Reading a nanobody interface with Hsp90

The target is the molecular chaperone Hsp90 from an Oscillospiraceae bacterium, possibly just one domain: MTAEKKNELVQAVLDAPSACPEFKECAKAYLEANEADKAEKAKILIAEAKEDISPIDGTIEFFASDMGKSFFGEEIAAQKLAHAKEIKAQGALYCDCPGCTAAKALIDNEEEFLA

The starting binder is a nanobody: QVQLQESGGGLVQAGGSLRLSCAASGSTSRIKAMGWYRQAPGKEREFVAGIYSYGRILYADSVKGRFTISRDNAKNTVYLQMNSLKPEDTAVYYCAVALRSGHPYGITVPSGVDYWGQGTQVTVSS

The site has an acidic region (target E22, E48, E51 and D52) and a hydrophobic patch (target F62, M67, F71 and F72) bordered by E61. The binder initially reaches it with all three CDR loops and some framework. Numbering is sequential along each chain, with no antibody scheme. All structures and binding effects here are computed, not measured.

Each step mutates the parent, the best design so far. What happens with Y54R in CDR2 and Y105L in CDR3?

Prediction: The variant is less likely to bind, by the model, so the parent stays. Binder Y54 originally rests against target P21 and E22, and Y105 against target F62, F71 and F72. The variant cannot be placed reliably. Losing broad aromatic surfaces may hurt, though either mutation could be responsible.

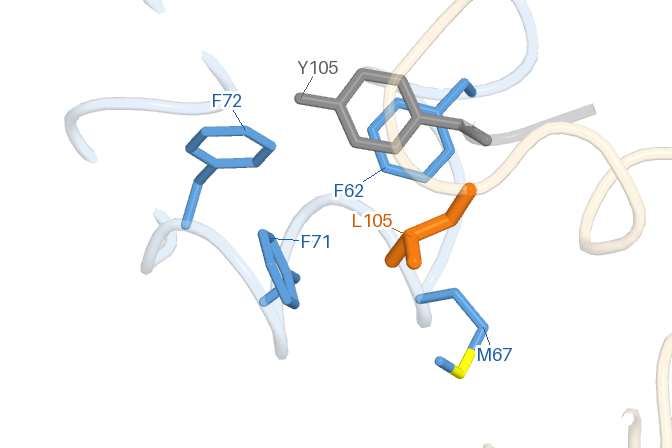
Y105L is shown with the old side chain gray, the new one orange, and target F62, M67, F71 and F72 blue. Each close-up shows one of several predicted models, with close polar atoms joined by dashes; a bond that most other predictions lack is treated as absent in the text.

How do S101Y and G102A, neighbors in CDR3, fare?

Prediction: The calculation has no real preference, and neither is kept. Both original residues graze target E51 and D52. Y101 lies against target C20 and E22, while A102 makes only glancing contacts. The added packing brings no evident benefit.

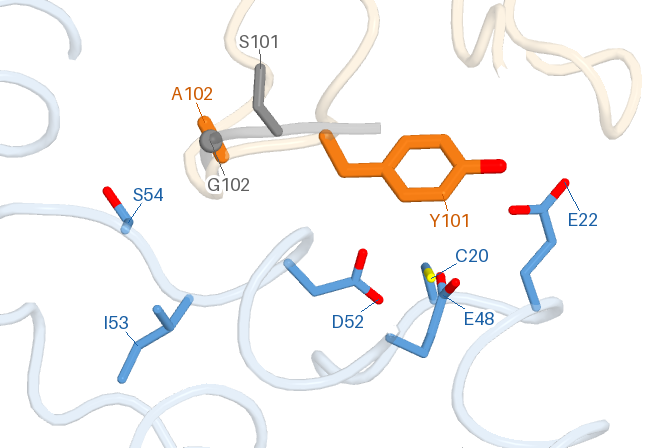
S101Y and G102A appear with target C20, E22 and D52.

What about S101A with T108D, also in CDR3?

Prediction: The pair is strongly disfavored and dropped, with no dependable pose. Binder S101 only brushes the target, but T108 sits against target M67. Placing a carboxylate beside that nonpolar methionine is a plausible cost.

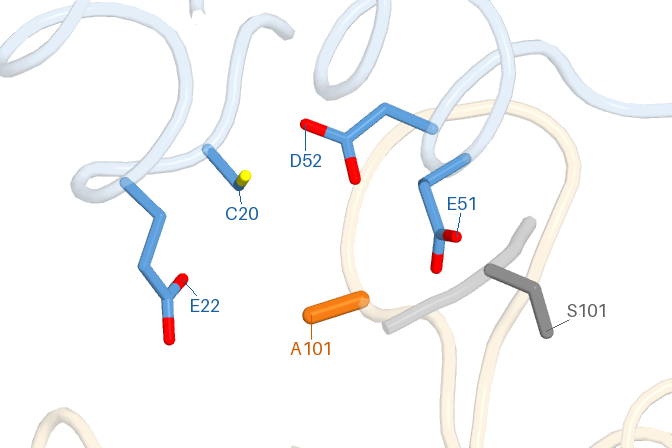
S101A is drawn near target E51 and D52.

Suppose CDR2 takes Y54F and Y59W: what follows?

Prediction: Binding is about as likely as before, by the model, and the parent stands. F54 keeps the contacts with target P21 and E22, suggesting that the tyrosine hydroxyl matters little. Binder position 59 merely skims target M67 with either ring.

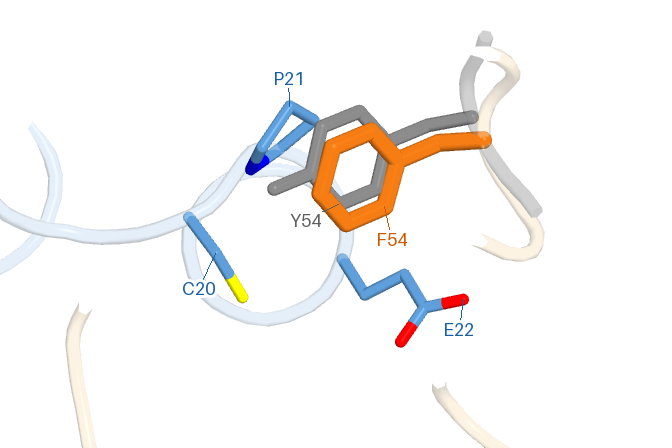
Y54F sits beside target C20, P21 and E22.

What do P104Y and V109I do in CDR3?

Prediction: The calculation favors them, and this becomes the parent. Where proline grazes target S18, Y104 lies against target F71. I109 keeps valine's contacts with target E61 and F62 and adds G58. Both larger side chains plausibly bury more surface, and the credit cannot be divided.

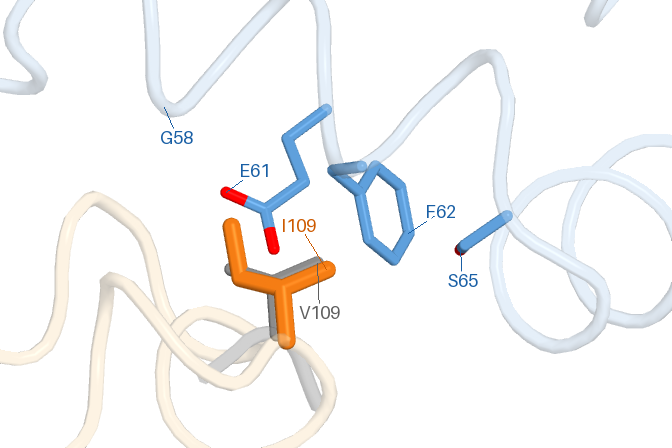
V109I is shown with target G58, E61 and F62.

How does this parent respond to Y54W and H103S?

Prediction: The variant is more likely to bind, by the model, and both mutations carry forward. The larger ring of W54 covers target C20 as well as P21 and E22. S103 trades histidine's packing against target C97 and C100 for a hydrogen bond to the target S18 backbone. Binder Y105 also leaves target F62 for P55 and G58, so loop rearrangement may contribute.

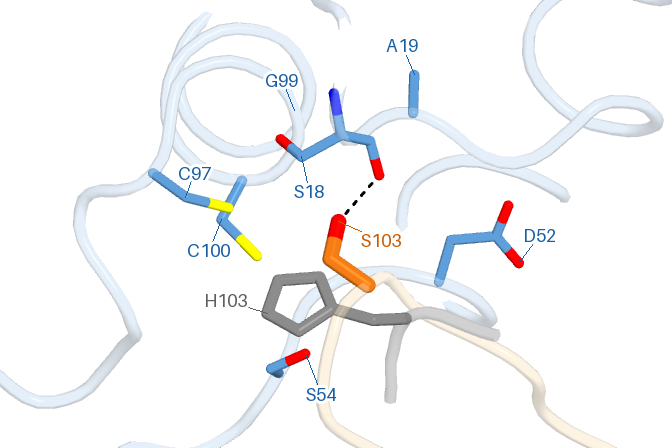
H103S appears among target S18, C97 and C100.

What comes of Y104F with S111I?

Prediction: Modelled binding becomes far less likely, and the parent stays. There, Y104 now nestles among target F62, F63, F72 and C97, while S111 hydrogen-bonds to target E61 through both side chain and backbone. Each mutation removes a hydroxyl, but the variant has no reliable pose to show which loss matters.

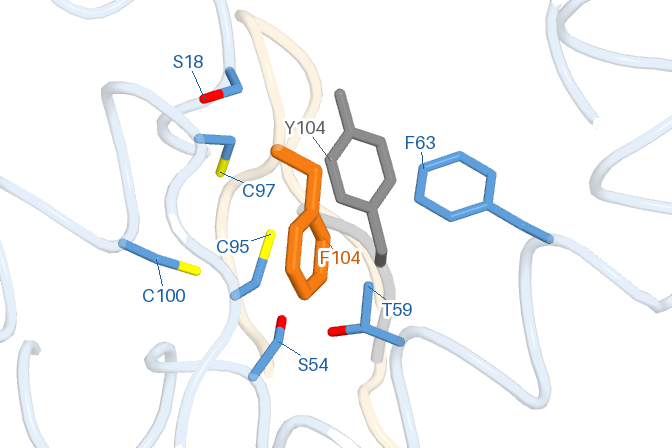
Y104F is drawn with target T59, F63 and C97.

And if Y104F comes with Y105N instead?

Prediction: This too is strongly disfavored and discarded, without a trustworthy pose. Binder Y105 lies along target S54, P55 and G58, a surface that a short, polar asparagine may cover poorly. Y104F is common to both setbacks but is never tested alone.

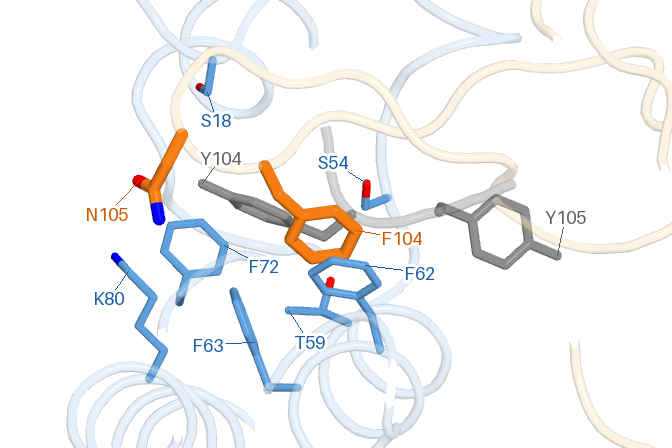
Y104F and Y105N appear with target S54, F62, F63 and F72.

Where do Y104L and S111H lead?

Prediction: The model finds binding much less likely and cannot settle on a placement, so neither is kept. Leucine offers the target's phenylalanines less surface than tyrosine does, and histidine may be too bulky to reproduce serine's bond to target E61.

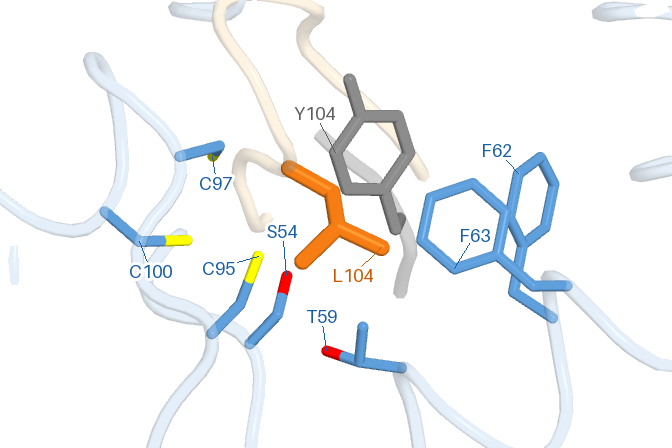
Y104L is shown near target F62, F63 and C97.

What should we expect from S53R and Y104W?

Prediction: The pair is favored by the calculation and becomes the parent. R53 replaces serine's hydrogen bond to target E22 with a salt bridge. W104 keeps target F62 and F72 and exchanges F63 and C97 for F71. Elsewhere, binder S101 gains hydrogen bonds to target E51 and D52, while binder S103 releases target S18. A positive charge suits the acids and a broad ring suits the phenylalanines, so either mutation may help.

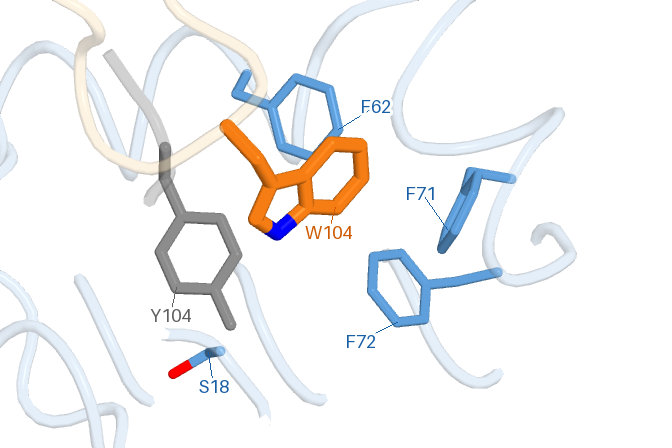
Y104W sits by target F62, F71 and F72.

How about K32E in CDR1 with P110S in CDR3?

Prediction: The calculation strongly disfavors them, giving no credible pose, and the parent remains. Binder K32 forms salt bridges with target E22, E48, E51 and D52, whereas P110 hardly meets target E61. Charge reversal amid those acids is the likelier cause.

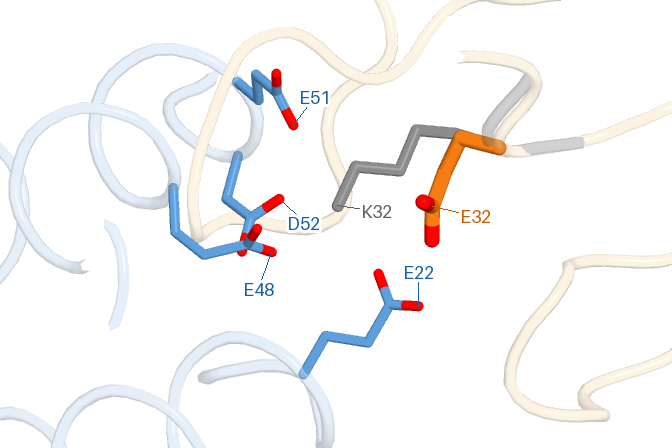
K32E is drawn with target E22, E48, E51 and D52.

What is the effect of S101H with S111I?

Prediction: This variant is far less likely to bind, by the model, and is set aside with its placement uncertain. In the parent, S101 bonds backbone to backbone with target E51 and also hydrogen-bonds to D52, while S111 bonds to target E61. Bulkier replacements may disrupt these close polar contacts, and isoleucine's side chain cannot hydrogen-bond at all.

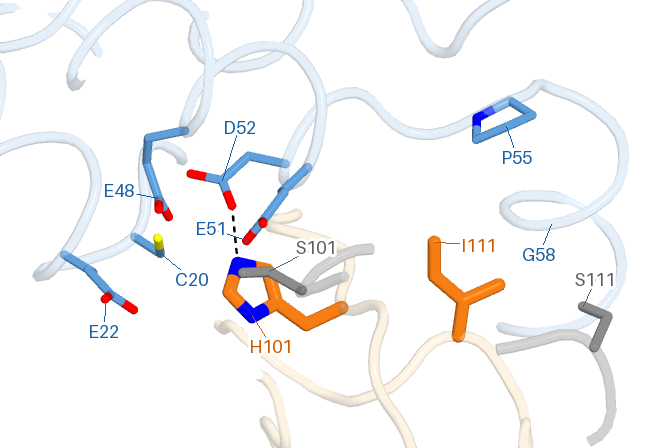
S101H and S111I appear with target E51, D52, P55 and G58.

What if S101R accompanies I109V?

Prediction: The combination is disfavored, so the parent holds. R101 retains the backbone bond to target E51 and reaches target S18 and C20, but loses D52. V109 keeps target E61 while giving up G58 and F62. These losses apparently outweigh arginine's new contacts.

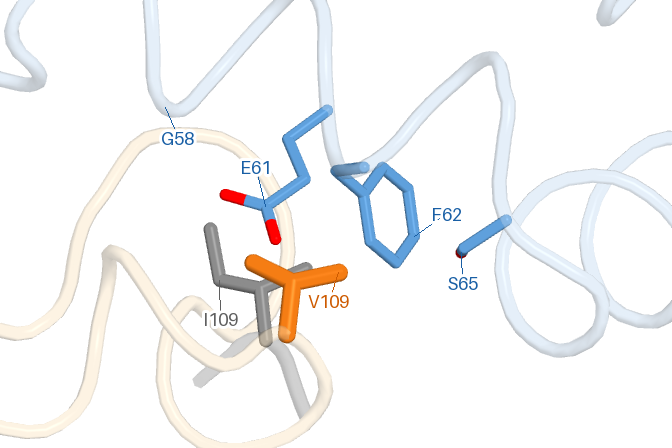
I109V is shown beside target G58, E61 and F62.

How do R56T and L58P in CDR2 compare?

Prediction: Computed binding is essentially unchanged, and neither is adopted. T56 loses arginine's faint contact with target F71, while P58 brushes target M67, as leucine does, and also F71. Both positions seem peripheral in this parent.

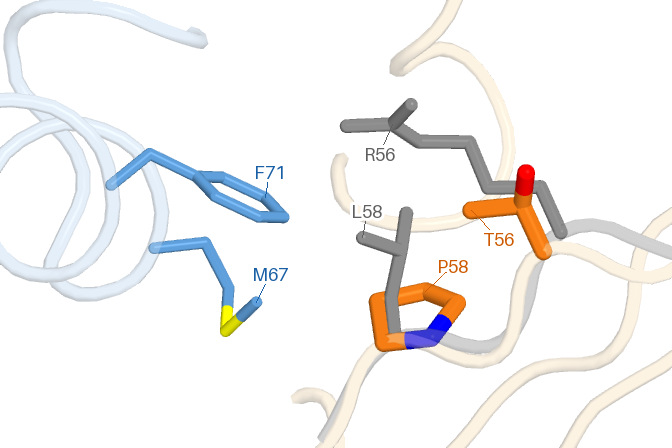
R56T and L58P are drawn near target M67 and F71.

What happens when R53N joins P110S?

Prediction: Binding is less likely, by the model, and the parent is retained. N53 reduces the salt bridge with target E22 to a hydrogen bond, a plausible cost. S110 gains a backbone hydrogen bond to target E61, while binder Y105 loses its packing against target T59. Since P110S permits a pose here, suspicion in its earlier pairing falls further on K32E.

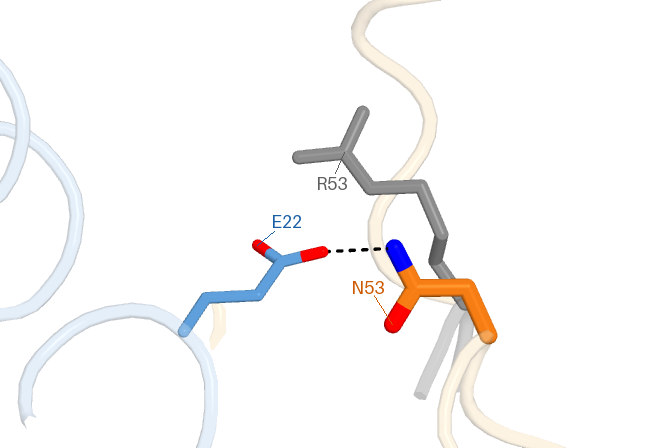
R53N appears beside target E22.

The best design carries S53R, Y54W, H103S, P104W (by way of tyrosine) and V109I. It is far more likely to bind than the start, by the model, although confidence in its interface is only moderate.

Its sequence is: QVQLQESGGGLVQAGGSLRLSCAASGSTSRIKAMGWYRQAPGKEREFVAGIYRWGRILYADSVKGRFTISRDNAKNTVYLQMNSLKPEDTAVYYCAVALRSGSWYGITIPSGVDYWGQGTQVTVSS

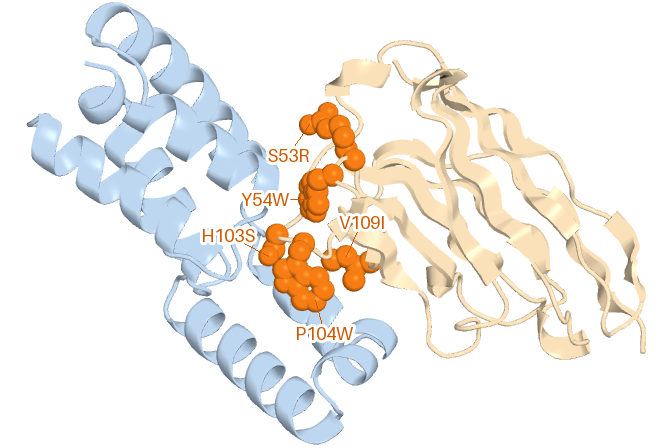
The whole complex shows the target in pale blue and the binder in pale orange, with side chains that differ from the start as orange spheres.

So what does this target want from a binder? At its acidic region, the predictions favor positive charges at binder K32 and R53, with small, polar S101 and the backbone of S103 supplying hydrogen bonds. They favor large aromatics for packing: W54 against target C20, P21 and E22, W104 against target F62, F71 and F72, and Y105 against target F62, with hydrogen bonds to target S54 and T59. Around target E61, they favor hydrophobic bulk at binder I109 and a small hydrogen-bonding side chain at S111. Binder F47 and T108 cover target M67, and binder D61 bonds to target S70.

The predictions disfavor designs that put acids at binder 32 or 108, remove the charge at 53, strip the rings from 54, 104 or 105, or enlarge 111. Even phenylalanine at 104 appears only in disfavored pairs. Because every step changes two residues, each single-position preference remains an inference.